Researcher: The target is a transcriptional regulator from Methylobacterium.

Target sequence: MTGRPRTDFLARVRESWPDPPDWVVALAEACTSKTQGEVARLIGYSPSAVSATLANKYTGDVAEIAERTRGAFLGQHVVCPRKGRMRRDVCMAWQAKPFAQTSSDRVAMFHACRSGCPHSRLKEG

Starting minibinder: GLSKKEQLQLLKPEVMKKFEEKMDNYLKGYPEFSEKELDEILADFQYLIFNEVILKNVKLEKPSDYDIVDEFFEEVIKEFKKKFHKKRQ

Backbone model:
């Protein structure tokens, strides 16, 4: 069944990015399979910010949008120094937890994320 | 200099013309579609027009500038849909 003509987001990325990184390609693929508004919602950005990113012209924190895109659409894993292989979004959730003594695991993870972990996005890290 | 809202308002006639031109051309190849499909078509047009007009004419310097652009397109699309539906009654 022929569908309606659609924007070729991958072609647009190739025009705008000399060597598009994997997360930009993933962002474009997500925009192809979903609406751009839905993609923006899933990574916590505005539709225009997603559009500017695909055009290689986003002026905000590119590293942050990259991490959100990888977490949402690439399903990337990290090897946590303490817990082993886990999804990146699970890793980020551990990093975001404030200190608490609810369990030995919670205490250990709080410190592990702040003790030189290569995946830490924490400033104290 | 002009605020981002003011810059976008100056561009609005060109943006509206682009939506009209893209829709006229689209209807030649795909003349019937649902309201859900219309929303998807206009989102694709928004992406193209953002690149063709907005990024070429407006410097987007901070995160709030992107919210301003999104609000502008929401209003433009609302106006376009009203005209589009009226024309097809």
């Amino acid at each position: 069944m022929t569908g309606r003509p659609r924007t070729d987001f991958l072609a647009r990325v190739r025009e705008s990015w000399p060597d598009p990184p994997d997360w930009v390609v993933a962002l474009a693929e997500a925009c192809t399979s979903k609406t751009q508004g839905e993609v923006a919602r899933l990574i916590g950005y505005s539709p225009s910010a997603v559009s500017a990113t695909l055009a290689n012209k986003y002026t905000g924190d590119v590293a942050e949008i990259a991490e959100r895109t990888r977490g949402a659409f690439l399903g990337q894993h990290v090897v946590c120094p303490r817990k082993g292989r886990m999804r990146r979004d699970v890793c980020m959730a551990w990093q975001a937890k404030p200190f608490a003594q609810t369990s030995s695991d919670r205490v250990a993870m709080f410190h592990a994320c702040r003790s030189g972990c290569p995946h830490s996005r924490l400033k104290e890290g | 200099g002009l605020s981002k809202k003011e810059q976008l308002q100056l561009l609005k006639p060109e943006v509206m013309k682009k939506f009209e031109e893209k829709m006229d051309n689209y209807l030649k190849g795909y003349p019937e579609f649902s309201e859900k499909e219309l929303d998807e078509i206009l989102a694709d047009f928004q992406y193209l027009i953002f690149n063709e007009v907005i990024l070429k004419n407006v410097k987007l310097e901070k995160p709030s500038d992107y919210d301003i652009v999104d609000e502008f397109f929401e209003e433009v699309i609302k106006e376009f849909k009203k005209k589009f539906h009226k024309k097809r009654q």

Modeller: All structures and binding changes here are computed predictions, not laboratory measurements.

Researcher: The first step mutates the binder with Tyr26→Leu + Tyr47→Phe. Tyr26, in helix 1, rests on target Pro5, while Tyr47, in helix 2, sits among target Thr7, Phe9, Arg12, Gln36, Ser51 and Leu54. What happens?

Modeller: The pair is expected to enhance affinity and becomes the reference, the design that later steps build on. Leu26 keeps the proline contact, and Phe47 keeps every neighbour except Gln36. This partly nonpolar pocket may prefer a ring without a hydroxyl, but either mutation could be responsible.

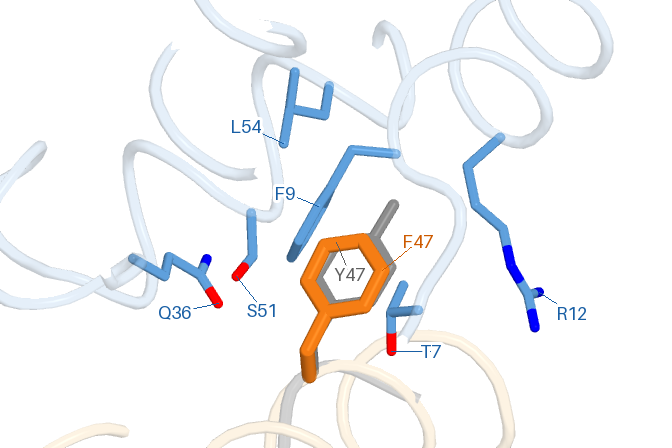
Tyr47→Phe among target Thr7, Phe9, Arg12, Gln36, Ser51 and Leu54, with the old side chain gray, the new one orange and target residues blue. The close-ups each come from a single predicted structure, whose polar contacts are dashed; only those that persist from model to model count as bonds in the text.

Researcher: What about Asn51→His in helix 2? The asparagine only grazes target Ser51 and Ala55.

Modeller: That is expected to reduce affinity, so the reference stands. Histidine hydrogen-bonds to the side chain and backbone of target Ser51 and leans on Ala55, but binder Asp44 loses its hydrogen bond to the backbone of target Thr7. Fitting the ring may shift the helix.

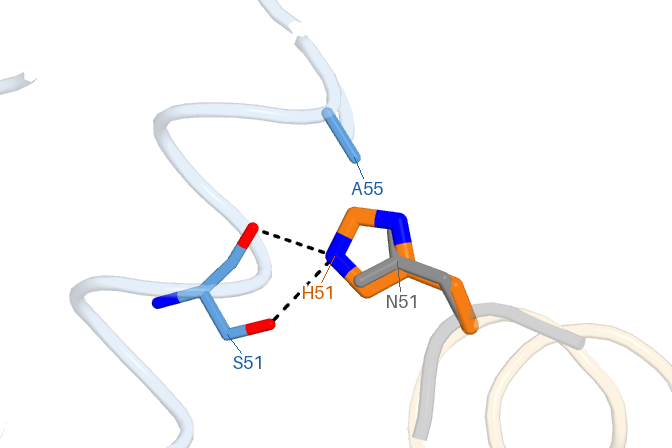
Asn51→His beside target Ser51 and Ala55.

Researcher: Next is Tyr30→Pro + Val69→Ala. Tyr30, in a loop, lies against target Gly3 and Arg4, and Val69, in helix 3, against target Ser48.

Modeller: Reduced affinity is expected, and neither is kept. Pro30 has no lasting contact and Ala69 hardly reaches Ser48, although binder Leu26 picks up target Arg4. Lost packing at either site could explain it.

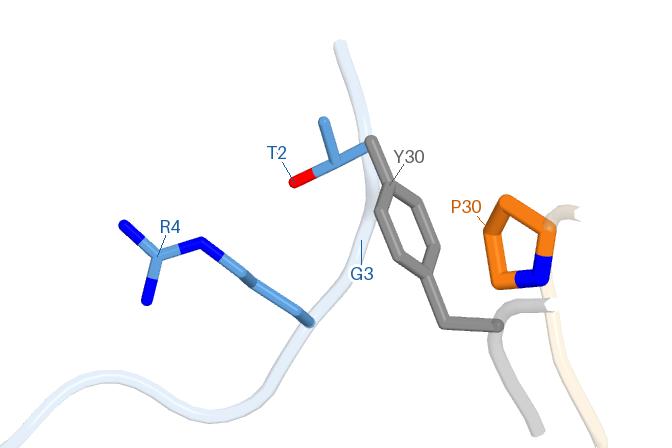
Tyr30→Pro near target Thr2, Gly3 and Arg4.

Researcher: And Phe47→Met + Asp67→Glu? Phe47 fills the pocket around target Phe9, while Asp67, in helix 3, just brushes target Ser46.

Modeller: Predicted affinity is about the same, so the reference stays. Met47 keeps target Phe9 and Ser51, trading Thr7, Arg12 and Leu54 for Cys31 and Gln36. Glu67 makes no stable contact. A flexible hydrophobic chain seems able to replace the ring. Binder Asp44 loses its Thr7 bond here too, amid new contacts nearby, so that loss need not be costly.

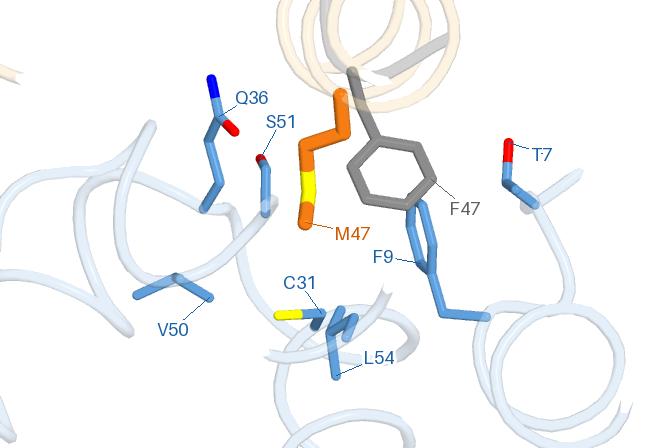
Phe47→Met among target Thr7, Phe9, Cys31, Gln36, Ser51 and Leu54.

Researcher: How does Tyr30→Thr + Asp67→Thr fare? It replaces the ring on target Gly3 and Arg4, and the aspartate near target Ser46.

Modeller: It is expected to reduce affinity and is dropped. Thr30 only skims Gly3, and Thr67 remains marginal. Binder Asp44 gains a salt bridge to target Arg6 but loses its Thr7 bond. Both replacements of Tyr30 suggest its ring is useful, though neither comes alone.

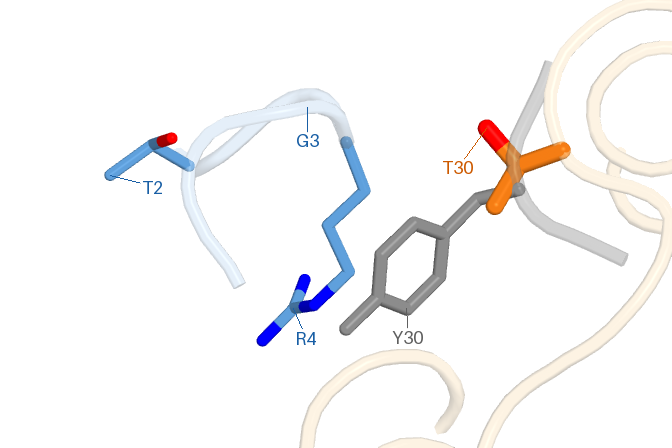
Tyr30→Thr near target Thr2, Gly3 and Arg4.

Researcher: Binder Phe50, in helix 2, covers target Ser48, Ser51 and Ala52. What does Phe50→Tyr do?

Modeller: The expected effect is reduced affinity, so phenylalanine stays. Tyrosine retains the packing and adds a hydrogen bond to the Ser48 backbone, while binder Asp44 loses its Thr7 bond. Stripping water from the hydroxyl may cost more than the new bond returns.

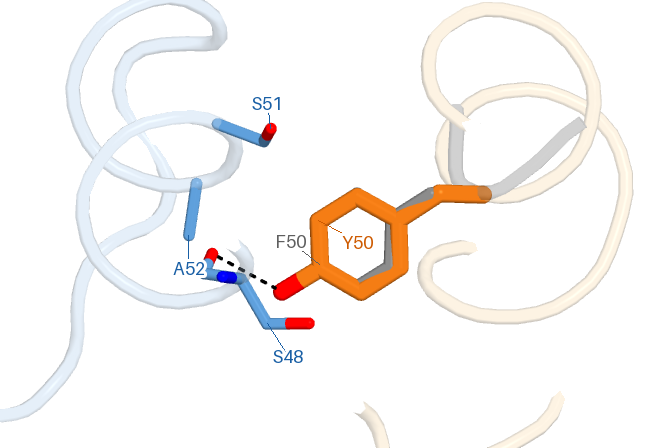
Phe50→Tyr against target Ser48, Ser51 and Ala52.

Researcher: Then Glu40→Arg + Asp44→Glu, in helix 2, where both original acids form salt bridges with target Arg4?

Modeller: This is expected to reduce affinity sharply and is set aside. No reliable binding arrangement emerges, so the new contacts are unknown. Arg40 plausibly repels the target's Arg4 and Arg6, though the longer acid at 44 may contribute.

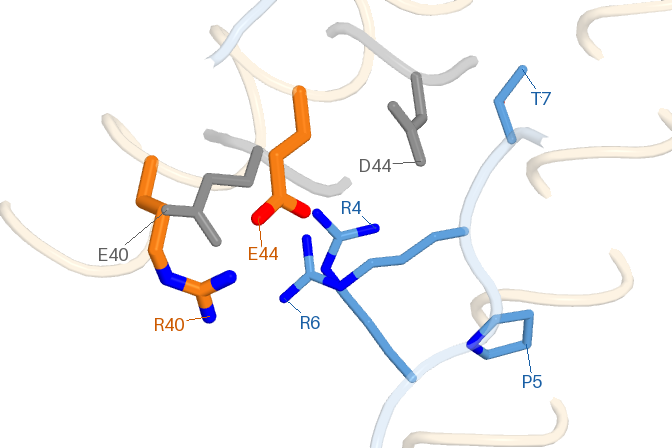
Glu40→Arg + Asp44→Glu overlaid on the reference pose, with target Arg4, Pro5, Arg6 and Thr7.

Researcher: What of Tyr66→Trp in helix 3? The tyrosine nestles against target Ser48, Ala49, Ala52 and Tyr58, and hydrogen-bonds to the side chain and backbone of Thr59.

Modeller: A large reduction in affinity is expected, leaving the reference in place. Tryptophan preserves the packing but loses both Thr59 bonds, and the bond from binder Asp44 to Thr7 also goes. The tyrosine hydroxyl probably provides an anchor that a bigger ring cannot replace.

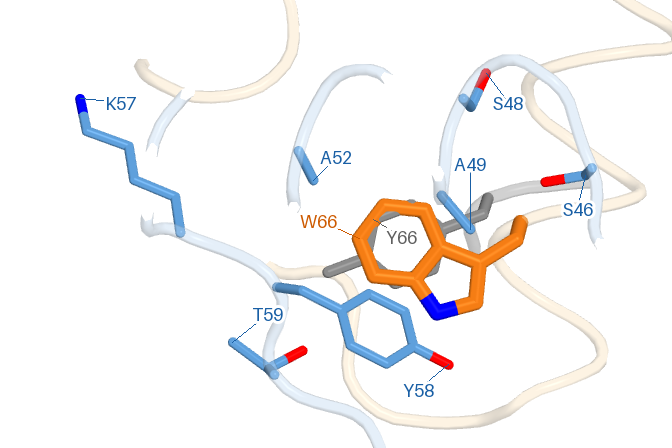
Tyr66→Trp among target Ser48, Ala49, Ala52, Tyr58 and Thr59.

Researcher: Now take Lys22→Phe + Ile41→Tyr. Lys22, in helix 1, has no regular target partner, and Ile41, in helix 2, presses on target Arg4.

Modeller: Together they are expected to reduce affinity, and both are discarded. Phe22 finds no partner either, and Tyr41 still meets Arg4. The contacts don't explain this result.

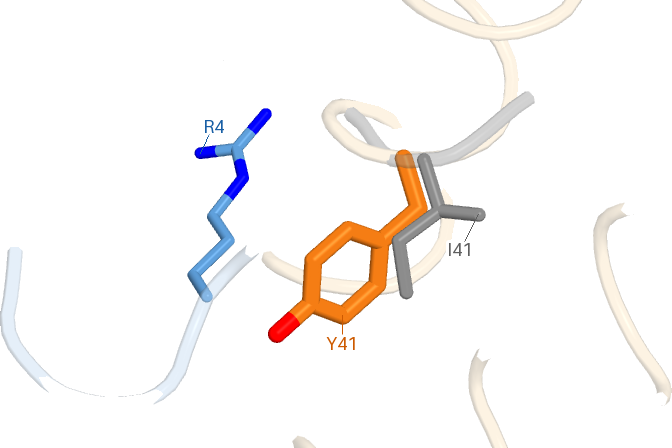
Ile41→Tyr beside target Arg4.

Researcher: And Asn51→His + Tyr66→Ile? Asn51 lightly touches target Ser51 and Ala55, while Tyr66 has its packing and its bonds to target Thr59.

Modeller: Greatly reduced affinity is expected, so the reference holds. The binder cannot be placed with confidence. Isoleucine lacks both ring and hydroxyl, which likely compounds the penalty predicted for His51 alone.

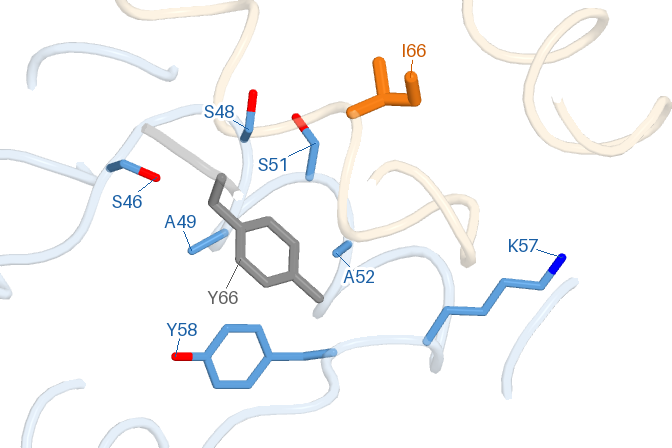
Tyr66→Ile overlaid on the reference pose, near target Ser48, Ala49, Ala52 and Tyr58.

Researcher: The next step is Ala43→Glu + Leu60→Arg. Ala43, in helix 2, makes no consistent contact, and Leu60, in a loop, has a backbone hydrogen bond to target Thr59.

Modeller: These are expected to enhance affinity, and both enter the reference. Glu43 lies against target Thr35 and Gln36 and hydrogen-bonds to the backbone of Gln36 and Gly37. They begin a helix, where exposed amide groups generally suit a carboxylate. Arg60 keeps the Thr59 bond and adds one to the backbone of target Lys57. Either mutation, or both, may supply the gain.

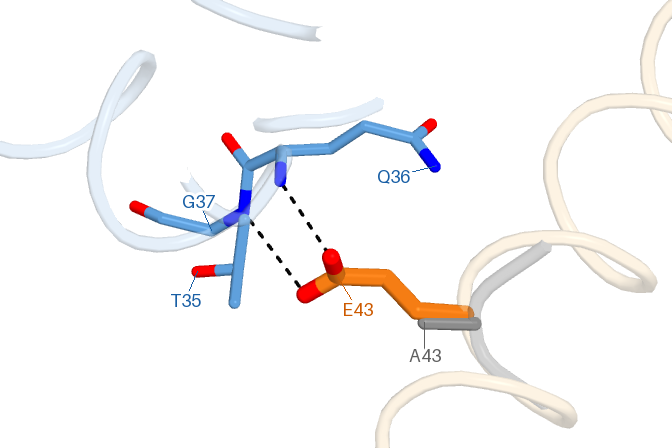
Ala43→Glu beside target Thr35, Gln36 and Gly37.

Researcher: What follows from Tyr66→Ser, replacing the side chain that spans target Ser48, Ala49, Ala52, Tyr58 and Thr59?

Modeller: It is expected to reduce affinity steeply, so tyrosine remains. Serine scarcely reaches target Ser46, Ser48 and Ala49, and binder Glu43 loses hold of Thr35 and Gln36. Removing the packing and hydrogen bonds together may unsettle the wider interface.

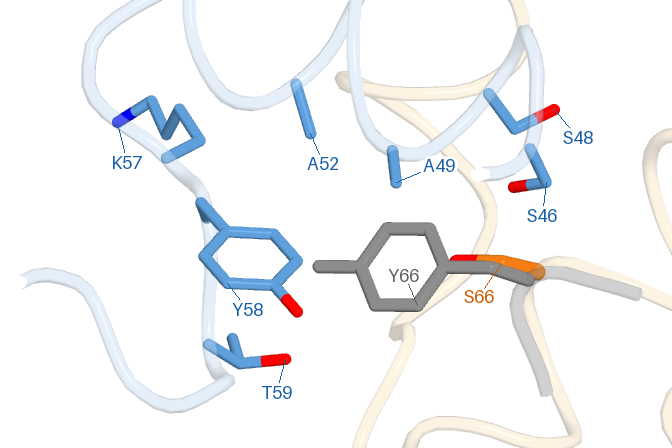
Tyr66→Ser near target Ser46, Ser48, Ala49, Tyr58 and Thr59.

Researcher: How about Ile41→Phe + Phe50→Tyr? Ile41 contacts target Arg4, and Phe50 target Ser48, Ser51 and Ala52.

Modeller: The prediction is much reduced affinity, and neither carries forward. Phe41 adds target Pro5 and Tyr50 again bonds to the Ser48 backbone, while binder Tyr30 loses target Gly3. The drop exceeds that for Tyr50 alone on the earlier reference, so a ring at 41 may crowd its surroundings.

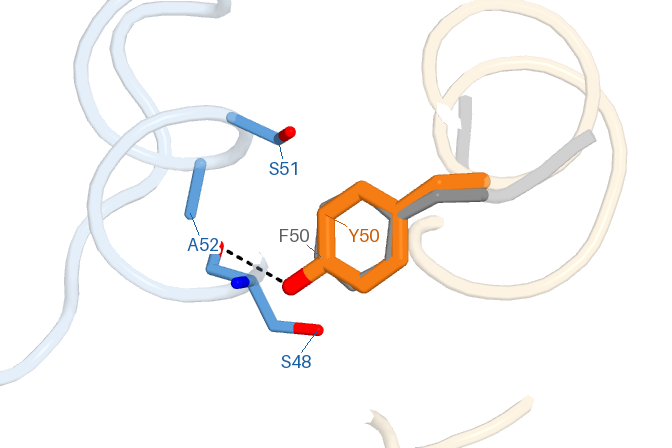
Phe50→Tyr with target Ser48, Ser51 and Ala52.

Researcher: Binder Asp70, in helix 3, hydrogen-bonds to target Ser46 and Ser48, including the latter's backbone, and sits against Pro47. What about Asp70→His?

Modeller: That is expected to reduce affinity greatly, so aspartate stays. There is no dependable model of the complex. A small carboxylate probably fits the hydroxyls and backbone at this target helix's start in a way that bulkier, mostly neutral histidine cannot.

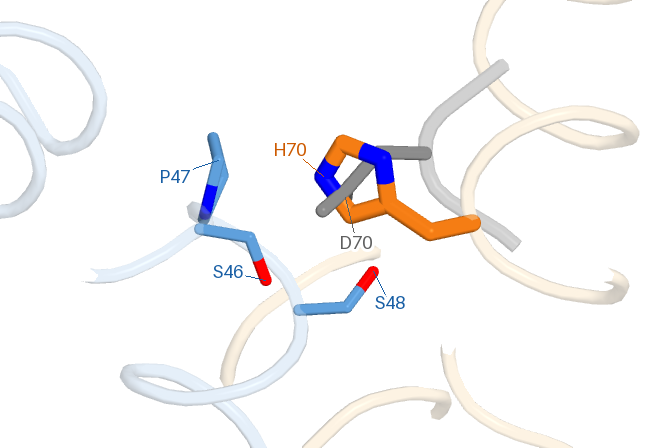
Asp70→His overlaid on the reference pose, with target Ser46, Pro47 and Ser48.

Researcher: And Asp44→Gly + Phe50→Tyr? Asp44 pairs with target Arg4, and Phe50 lies over target Ser48, Ser51 and Ala52.

Modeller: A reduction in affinity is expected, and the reference is unchanged. Gly44 gives up the salt bridge and only brushes target Thr7, Tyr50 makes its Ser48 bond, and binder Glu40 gains a bridge to target Arg6. Since Tyr50 is unfavorable alone, glycine's share is unclear.

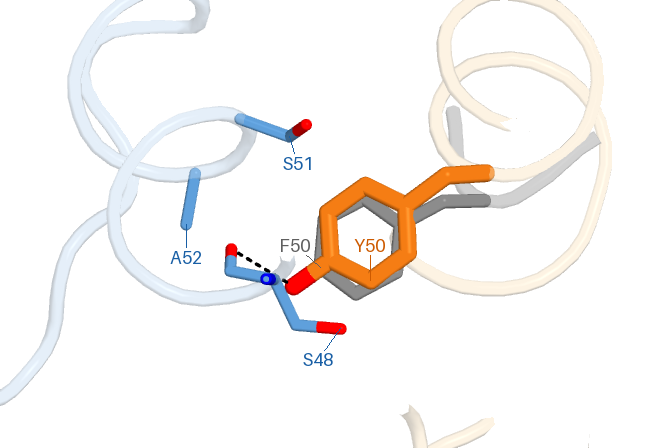
Phe50→Tyr beside target Ser48, Ser51 and Ala52.

Researcher: Consider Glu43→Thr + Phe50→Asn. Glu43 engages target Thr35, Gln36 and Gly37, and Phe50 covers the same serine and alanine patch.

Modeller: The pair is expected to reduce affinity severely and is not adopted. The binder's placement becomes uncertain. Threonine is probably too short for the backbone bonds, and asparagine lacks the ring's broad face, but their effects can't be separated.

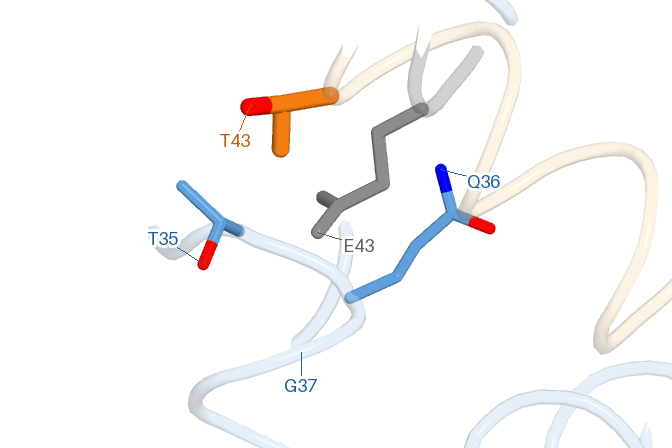
Glu43→Thr overlaid on the reference pose, with target Thr35, Gln36 and Gly37.

Researcher: What does Ile41→Ala + Phe47→Tyr give? Ile41 rests on target Arg4, and Phe47 occupies the pocket around target Phe9, now including Gln36.

Modeller: Reduced affinity is expected, so neither stays. Both positions keep their partners, though binder Leu26 loses target Pro5. This fits a preference for phenylalanine over tyrosine at 47, but alanine's smaller surface could equally be the cause.

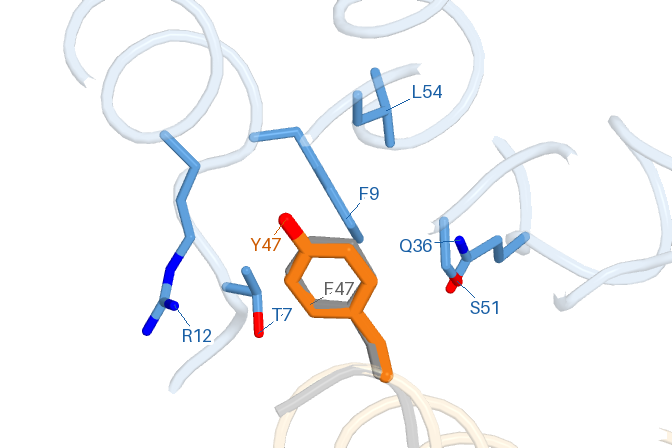
Phe47→Tyr among target Thr7, Phe9, Arg12, Gln36, Ser51 and Leu54.

Researcher: Next comes Leu48→Glu in helix 2, where the leucine only skims target Thr7 and Arg12.

Modeller: This mutation is expected to enhance affinity and joins the reference. Glu48 settles against Thr7 and hydrogen-bonds to it. Binder Asp44 gains a salt bridge to target Arg6, Glu40 reaches target Thr35, and Glu43 exchanges its Gln36 contacts for a hydrogen bond to Thr35. An acid likely suits this polar, arginine-rich edge better than leucine does.

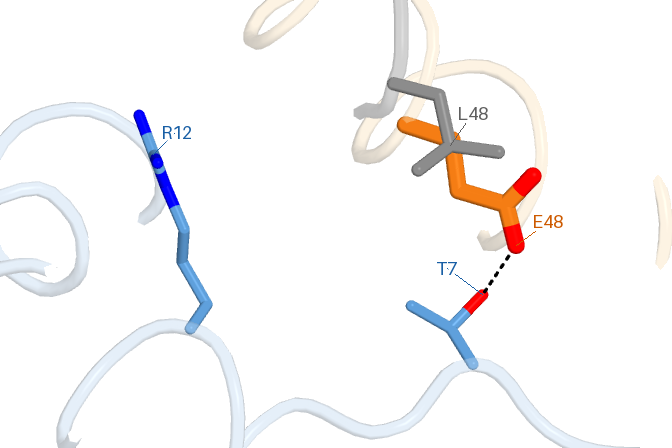
Leu48→Glu beside target Thr7 and Arg12.

Researcher: And Glu40→Ile + Arg60→Gln? Glu40 pairs with target Arg4 and touches Thr35, while Arg60 has its backbone bond to target Thr59.

Modeller: Affinity is expected to be essentially unchanged, so the reference stands. Ile40 lies against target Arg6 and Thr35, Gln60 hardly meets Thr59, and binder Asp44 adds packing against Arg6. Binder Leu26 loses Pro5, and Tyr66 loses a backbone bond to Ser48. New packing may offset these losses and the missing salt bridge.

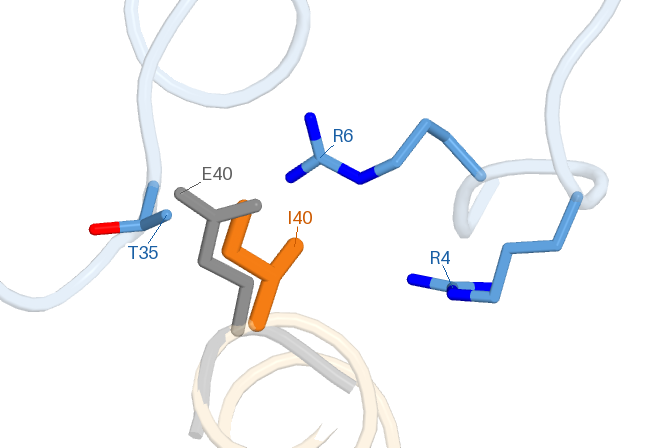
Glu40→Ile near target Arg4, Arg6 and Thr35.

Researcher: Which design comes out best overall?

Modeller: The one carrying Tyr26→Leu + Ala43→Glu + Tyr47→Phe + Leu48→Glu + Leu60→Arg. Its interface is confidently modelled, and these mutations together are expected to enhance affinity greatly over the start.

Final sequence: GLSKKEQLQLLKPEVMKKFEEKMDNLLKGYPEFSEKELDEILEDFQFEIFNEVILKNVKREKPSDYDIVDEFFEEVIKEFKKKFHKKRQ

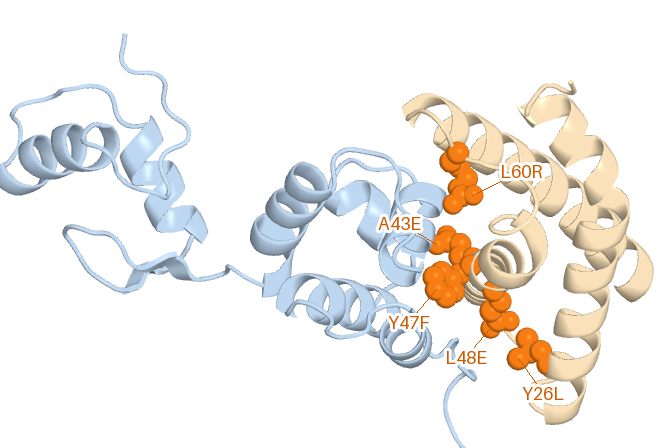
The final complex, with the target pale blue, the binder pale orange and side chains that differ from the start as orange spheres.

Researcher: So what does this target want from a binder?

Modeller: The predictions most clearly favor two anchors in binder helix 3: Tyr66, whose ring packs while its hydroxyl can reach target Thr59, and Asp70, facing target Ser46 and Ser48. In helix 2 they favor phenylalanine at 50 and a hydrophobic side chain at 47, where methionine also appears tolerated.

Around that core they favor acids: binder Glu48 at target Thr7 and, on evidence from paired mutations, Glu43 at the helix start by target Gly37 and Asp44 near target Arg4 and Arg6. Paired steps also support keeping binder Tyr30 and Ile41 against Arg4, while positions 40 and 60 seem more permissive.

The predictions argue against replacing either anchor, adding a hydroxyl at 50 or placing histidine at 51, and probably against positive charge at 40 or large rings at 41. An extra hydrogen bond is not enough by itself: new polar groups seem most useful where they meet a complementary partner without disturbing the packed core.